# Designing a nanobody against a DUF779 domain-containing protein

The target, a DUF779 domain-containing protein or one domain of it: MMVDKVTATEATLELIEFLKKKHGNELMFHQSGGCCDNSAANCYLSGELTIGPGDEYLGAIGGCPFYMSKSQYEYWKHTQLIIDVIDGHGGTFSLEGPEGKAFHTRSRVFTDEELAELSSAKN

The starting nanobody, numbered sequentially along its chain: EVQLVESGGGLVQPGRSLTLSCAASGFISDTYMVGWYRQAPGKQRELVAAILRRRIDYADSVKGRFTISRDNAKNSIYLQMNSLRPEDTALYYCAAQDRTTREPYWGQGTQVTVSS

Folding the sequences together gives this model.
Amino acid sequence: MMVDKVTATEATLELIEFLKKKHGNELMFHQSGGCCDNSAANCYLSGELTIGPGDEYLGAIGGCPFYMSKSQYEYWKHTQLIIDVIDGHGGTFSLEGPEGKAFHTRSRVFTDEELAELSSAKN
Amino acid sequence: EVQLVESGGGLVQPGRSLTLSCAASGFISDTYMVGWYRQAPGKQRELVAAILRRRIDYADSVKGRFTISRDNAKNSIYLQMNSLRPEDTALYYCAAQDRTTREPYWGQGTQVTVSS
């Protein structure tokens, strides 16, 4: 099957379910443009952030669509994003912050076989 | 571009009240996410209160004591802080972000010190 551009740990899926129960099922994610290791996947109610032509859809985690800016994705397209949870205060205006948690983006480099599959797939 | 300026901080005794104000340059419409954050020495910046499109969030530690509001006619965001405690001592920042901006605008902060 197709290679996923974004995945989530079990901890992330559990936190998403908690947030759905608290705030409703219509959540969305947008990867922050922050540099270095303070990367955050920000979680909002759908519609709180407008998705436009400059955004790339990477897939869904926990049934919630996940986006990143196209310009940022050009630098990261060789990696799979793995959304994890750490203790913290979350990104600005992100839903998990009041829970003392932060969605945290980890990554791994795709294998050559995975990159080949991504290149042959229609966008 | 939006510039945010906080005011109303100061030194107060425990149990007293303060109101913080955040004046915005440029119009901040109803579609802006707006809020207050605070940072105490040696700690990470944390949410205090936010007004989002369909919800208002408060940190658990301030629920029932603090109230966030906005006045679109005055282009301002407020934080009413009642029953202040020493642990509320921090630099308080105003933040605002419209639906299309990927990074929030931040003010420079106003100091609140709660001490006997």

Every structure and binding outcome here comes from prediction, with nothing measured.

## Q to R at position 97

Q97, in the binder's CDR3 loop, rests against target F93. What does a longer, positively charged side chain do here?

Predicted binding is about the same. R97 keeps the F93 contact and hydrogen bonds to target Y44, but binder R102 loses contacts with target H30 and T50, which may cancel the gain. The starting design remains the parent, the design that receives the next mutation.

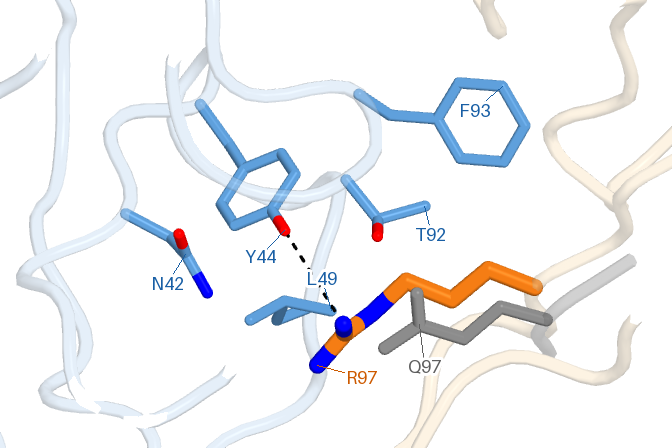
Q to R at position 97, with the old side chain gray, the new one orange and target residues, including Y44 and F93, blue. Throughout, dashed lines are the polar contacts of just the one model drawn; the text follows the consensus of the predictions, so the two can differ.

## P to D at position 104

The binder's P104, also in CDR3, lies against target T92. How does an acid fare in its place?

Predicted binding is stronger, and this variant becomes the parent. D104 still packs against T92 and now hydrogen bonds to it. Several neighboring contacts shift, but the likely benefit is that a carboxylate offers threonine a polar partner, which the proline ring cannot.

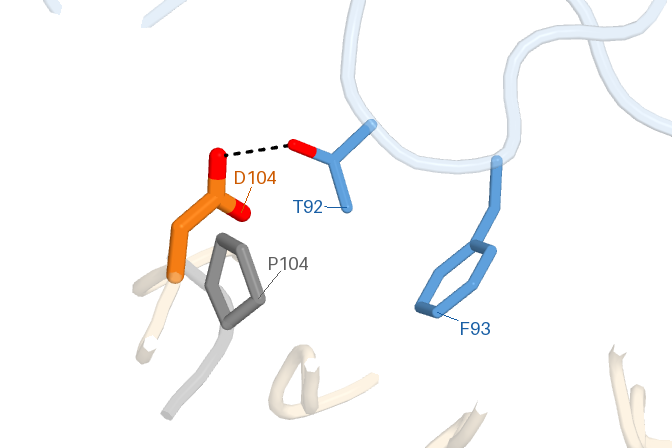
P to D at position 104, beside target T92 and F93.

## M to I at position 33

In CDR1, the binder's M33 touches two target rings, Y44 and F93. Does a shorter, branched side chain make a difference?

Hardly any is predicted, so the parent stays. I33 reaches only F93, while binder R99 takes up packing against Y44, perhaps compensating.

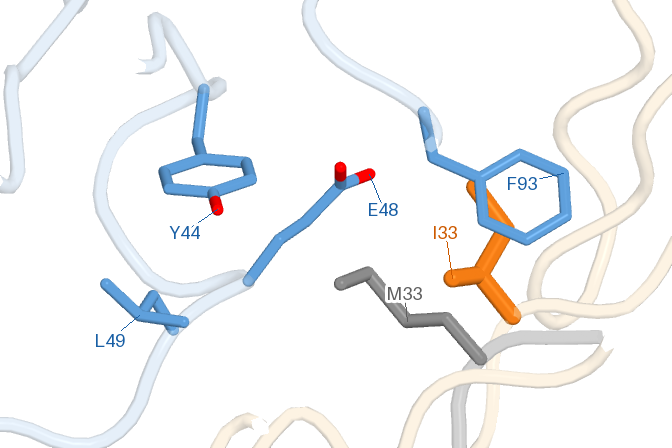
M to I at position 33, near target Y44, E48, L49 and F93.

## R to L at position 54

R54, in the binder's CDR2, contacts target L45 and E48 and hydrogen bonds to the backbone of S46. What follows when leucine replaces it?

Predicted binding holds steady, and the mutation is not kept. L54 lies against target L45, G47 and E48, and its backbone hydrogen bonds to E48. The positive charge here appears dispensable.

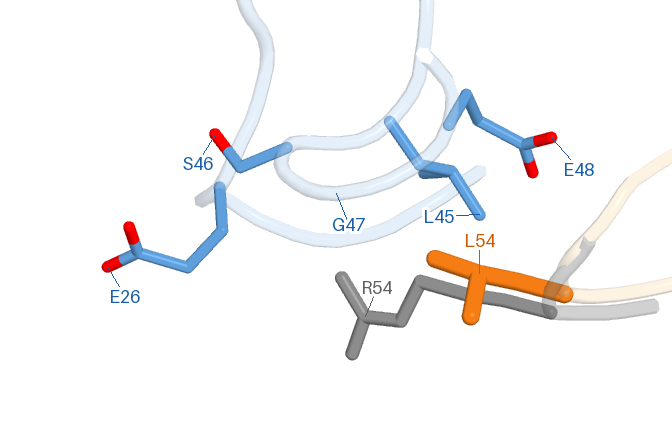
R to L at position 54, near target L45, S46, G47 and E48.

## G to I at position 35

The binder's G35, in CDR1, only grazes target F93. What happens with a hydrophobic side chain beside that ring?

Predicted binding is far weaker, and the parent is retained. The variant has no reliable pose from which to read contacts. One plausible explanation is that glycine, lacking a side chain, leaves room that F93 needs.

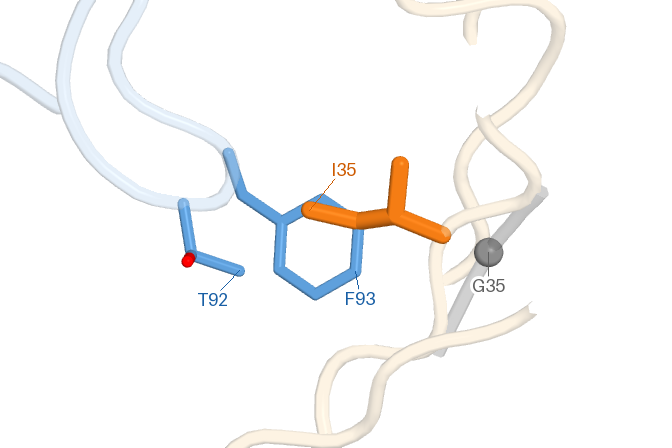
G to I at position 35, overlaid on the parent's pose near target T92 and F93.

## L to E at position 52

The binder's L52, in CDR2, sits against target E48 and F93. How does glutamate fit between these neighbors?

The mutation is predicted to diminish binding greatly and is dropped. No trustworthy pose emerges, but a negative charge beside target E48 would probably be repelled, and would be costly to shield from water near F93.

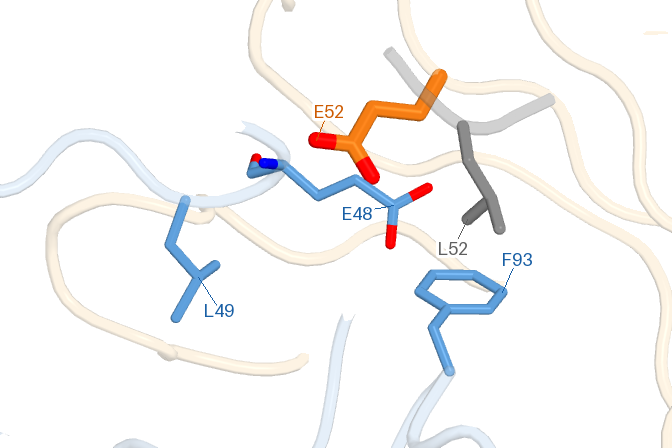
L to E at position 52, overlaid on the parent's pose near target E48, L49 and F93.

## R to L at position 99

In CDR3, binder R99 hydrogen bonds to the backbone of target E48 and pairs backbone to backbone with T50. What does leucine do at this position?

Predicted binding is weaker, so R99 stays. L99 packs against target L49, but both hydrogen bonds disappear, and a new one from binder R53 to target T50 apparently cannot make up for them. This stretch of target backbone seems to favor a polar partner.

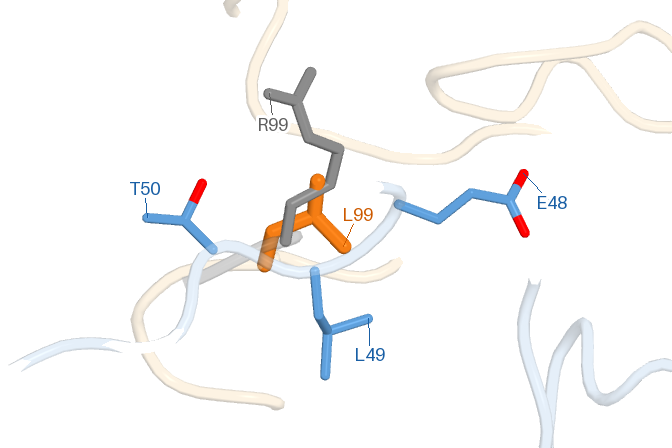
R to L at position 99, beside target E48, L49 and T50.

## T to Q at position 100

The binder's T100, next along CDR3, just brushes target T50. Does the longer reach of glutamine matter?

The variant is level with the parent in predicted binding and is set aside. Q100 does settle against T50, but contacts elsewhere are both gained and lost, and the extra packing seems to count for little.

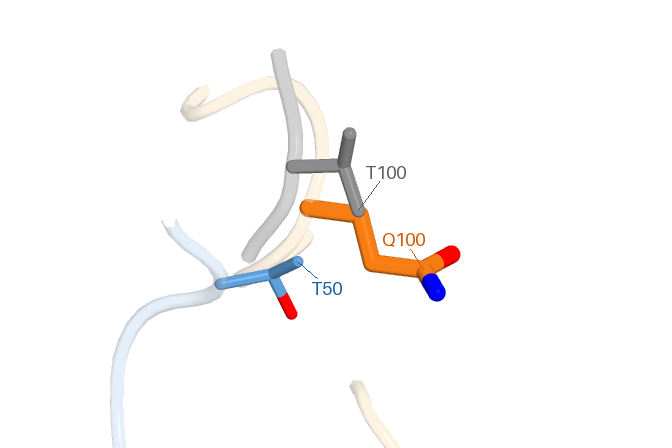
T to Q at position 100, beside target T50.

## R to E at position 99 and R to L at position 102

Binder R99 bonds to the target backbone at E48 and T50. Its CDR3 neighbor R102 touches target H30 and L49, hydrogen bonds to H30 and forms a salt bridge with D55. What comes of replacing both arginines?

Together the mutations are predicted to diminish binding, and neither is kept. E99 touches L49 and hydrogen bonds to T50, but the earlier backbone bonds are gone. L102 keeps the packing while losing the polar links to H30 and D55. Either loss could be responsible.

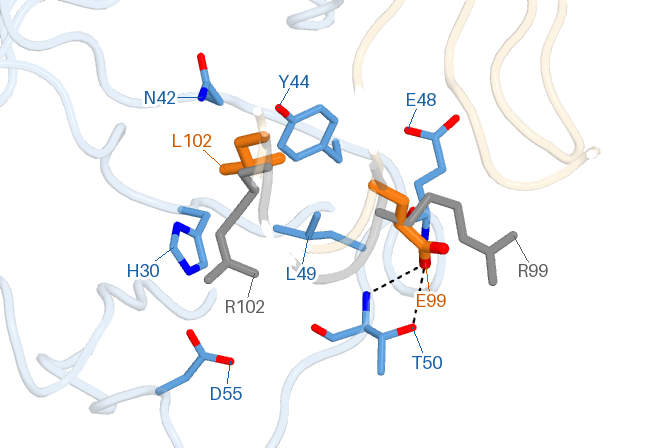
R to E at position 99 and R to L at position 102, near target H30, L49, T50 and D55.

## G to T at position 35

Binder G35 makes only glancing contact with target F93. How does threonine, smaller and more polar than isoleucine, fare here?

Predicted binding falls sharply, with no dependable pose, and glycine stays. Since a modest polar side chain also has this effect, lack of space is a likelier cause than hydrophobicity.

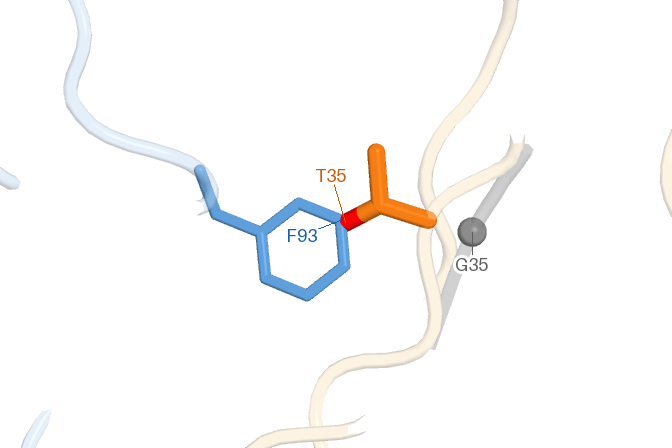
G to T at position 35, overlaid on the parent's pose beside target F93.

## Q to G at position 97 and T to L at position 100

In this parent, binder Q97 rests on target F93 and hydrogen bonds to Y44 and the T92 backbone, while binder T100 scarcely meets target T50. What if the first side chain goes and the second grows?

The pair gives weaker predicted binding and is discarded. L100 packs against T50, but G97 makes neither hydrogen bond and hardly reaches F93. The loss at position 97 is the likelier cause, although this variant does not isolate it.

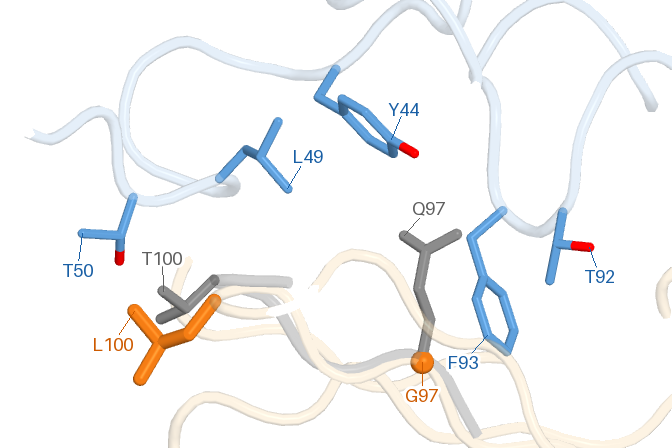
Q to G at position 97 and T to L at position 100, near target Y44, T50, T92 and F93.

## G to K at position 35

Lysine is long, flexible and unbranched. What does it do in place of binder G35, at the edge of target F93?

Predicted binding is much weaker, the variant cannot be placed with confidence, and the parent stands. Three different side chains now give the same result, suggesting that the site needs glycine's small size or its backbone freedom.

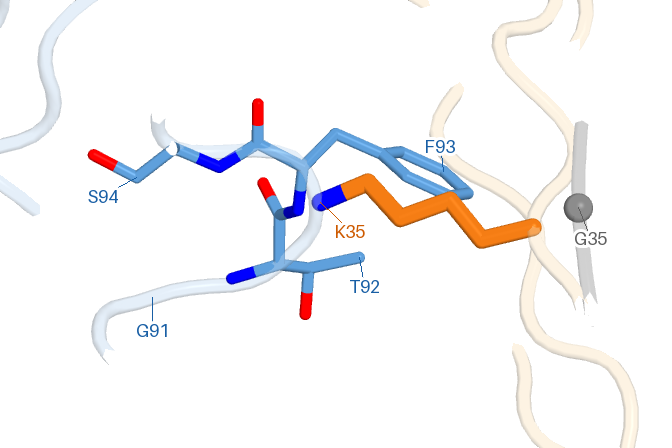
G to K at position 35, overlaid on the parent's pose near target G91, T92, F93 and S94.

## G to I at position 35 and T to S at position 100

Binder G35 and T100 lightly touch target F93 and T50, respectively. How does isoleucine at the first position behave alongside serine at the second?

This combination is predicted to diminish binding severely and is not carried forward. It has no credible pose. The isoleucine alone has the same effect, so it probably explains the result, and serine offers no evident rescue.

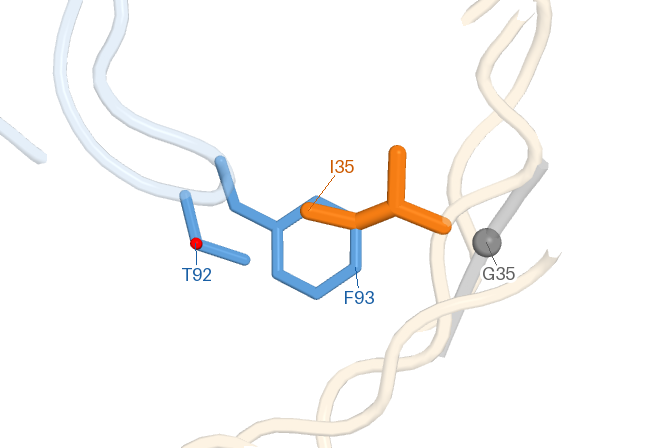
G to I at position 35, with the variant overlaid on the parent's pose near target T92 and F93.

## R to W at position 55

The binder's R55, in CDR2, leans on target L45 and forms a salt bridge with E48. What is the effect of trading its charge for a broad aromatic ring?

Predicted binding is weaker, and R55 is retained. W55 packs against target L45 and L95 but cannot form the salt bridge. That is the likely cost, since the contacts lost elsewhere also vanish with T to Q at position 100, to little effect.

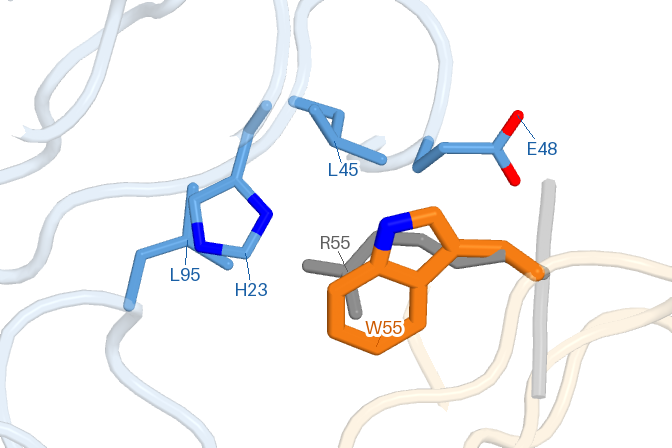
R to W at position 55, near target H23, L45, E48 and L95.

## V to E at position 34 and R to Q at position 53

Binder V34, in CDR1, has marginal contact with target F93, and binder R53, in CDR2, lies against target E48. Does adding an acid and removing a base change anything?

Predicted binding barely moves, so the parent is unchanged. E34 remains at the fringe of F93, and Q53 has no consistent target contact. Neither side chain seems central to the interface.

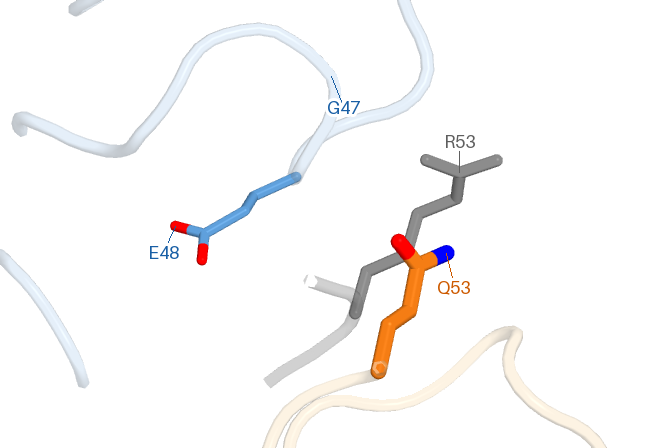
R to Q at position 53, near target G47 and E48.

## Q to R at position 97, with D104 present

Binder Q97 touches target F93 and hydrogen bonds to Y44 and the T92 backbone. How does arginine fare now that the parent carries D104?

This time it is predicted to boost binding, and the variant becomes the parent. R97 preserves those contacts and adds packing against T92. The two backgrounds differ only at position 104, so the effect appears to depend on that residue. Perhaps the aspartate, which also meets T92, positions the arginine or balances its charge.

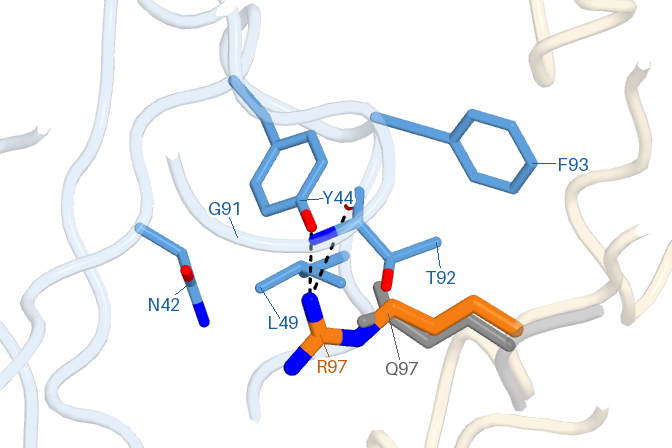
Q to R at position 97, near target Y44, G91, T92 and F93.

## L to T at position 52 and R to Y at position 102

Binder L52 contacts target E48 and F93. Binder R102 packs against target H30, hydrogen bonds to it and to the T50 backbone, and forms a salt bridge with D55. What do two hydroxyl-bearing side chains do in their places?

Predicted binding is stronger, and both mutations enter the parent. T52 gives up F93 but hydrogen bonds to E48, plausibly suiting that acid where glutamate would repel it. Y102 lies against H30, L49 and D55 and hydrogen bonds to D55 and the T50 backbone, combining packing with polar bonds that leucine lacks. Neither mutation is tested alone, so the credit cannot be divided.

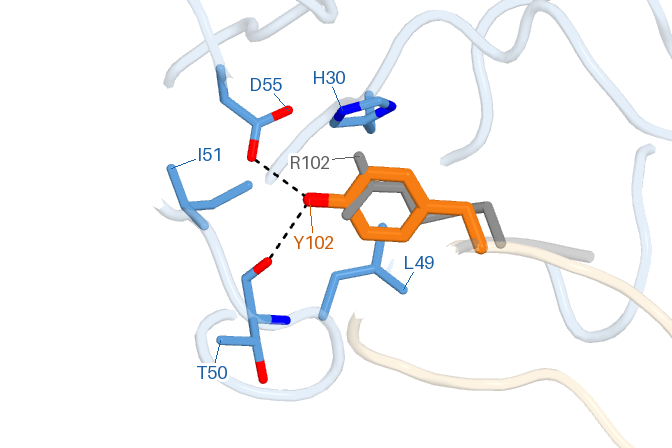
R to Y at position 102, near target H30, L49, T50 and D55.

## R to S at position 53

Binder R53 now only skims target G47. What happens when it shrinks to serine?

Predicted binding is essentially unchanged, and the parent keeps R53. S53 makes only faint contact with target G47 and E48, consistent with a peripheral position.

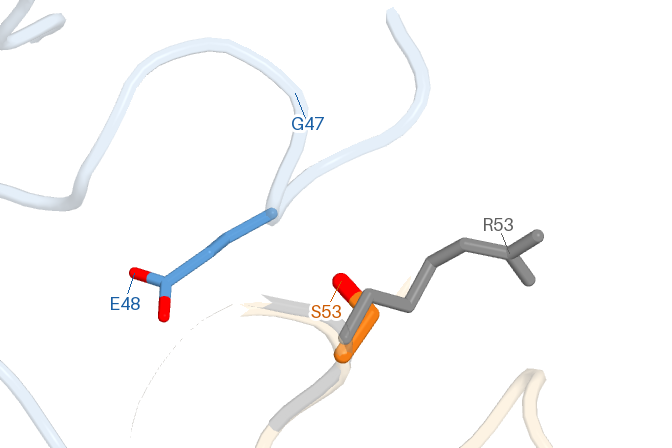
R to S at position 53, beside target G47 and E48.

## What this target wants from a binder

The best design carries L to T at position 52, Q to R at position 97, R to Y at position 102 and P to D at position 104. Its predicted binding is far stronger than that of the starting design, and its interface is modelled with confidence.

Its sequence: EVQLVESGGGLVQPGRSLTLSCAASGFISDTYMVGWYRQAPGKQRELVAAITRRRIDYADSVKGRFTISRDNAKNSIYLQMNSLRPEDTALYYCAARDRTTYEDYWGQGTQVTVSS

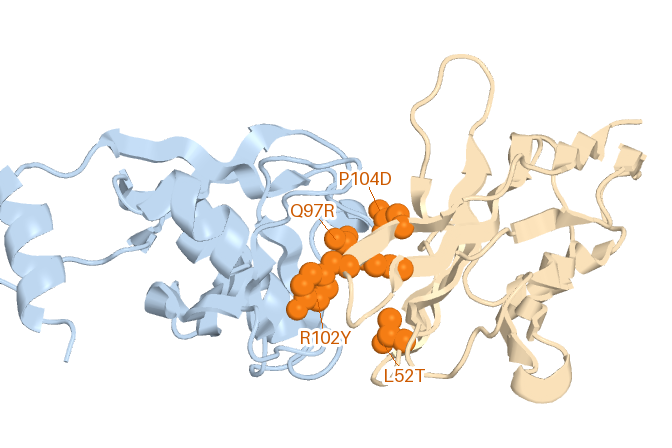
The whole final complex, with the target pale blue, the binder pale orange and the side chains that differ from the start as orange spheres.

The predictions favor a binder that surrounds target F93, here with M33, Y37, L47, A50 and R97, while keeping glycine at position 35. They favor aspartate at binder position 104 to hydrogen bond with target T92 and, in its company, arginine at position 97 to span target Y44, T92 and F93.

Along the target's G47 to T50 loop, they favor polar partners: binder R55 for a salt bridge with E48, and binder R99 for hydrogen bonds to the backbone. Binder T52 and Y102 are favored as a pair, offering hydrogen bonds to target E48 and D55 and a ring against H30 and L49. Binder positions 33, 34, 53, 54 and 100 tolerate some change without predicted gain.

Above all, the predictions argue against a side chain at binder position 35 or an acid at position 52. They also disfavor giving up the polar contacts of R55 or R99 for hydrophobic packing alone.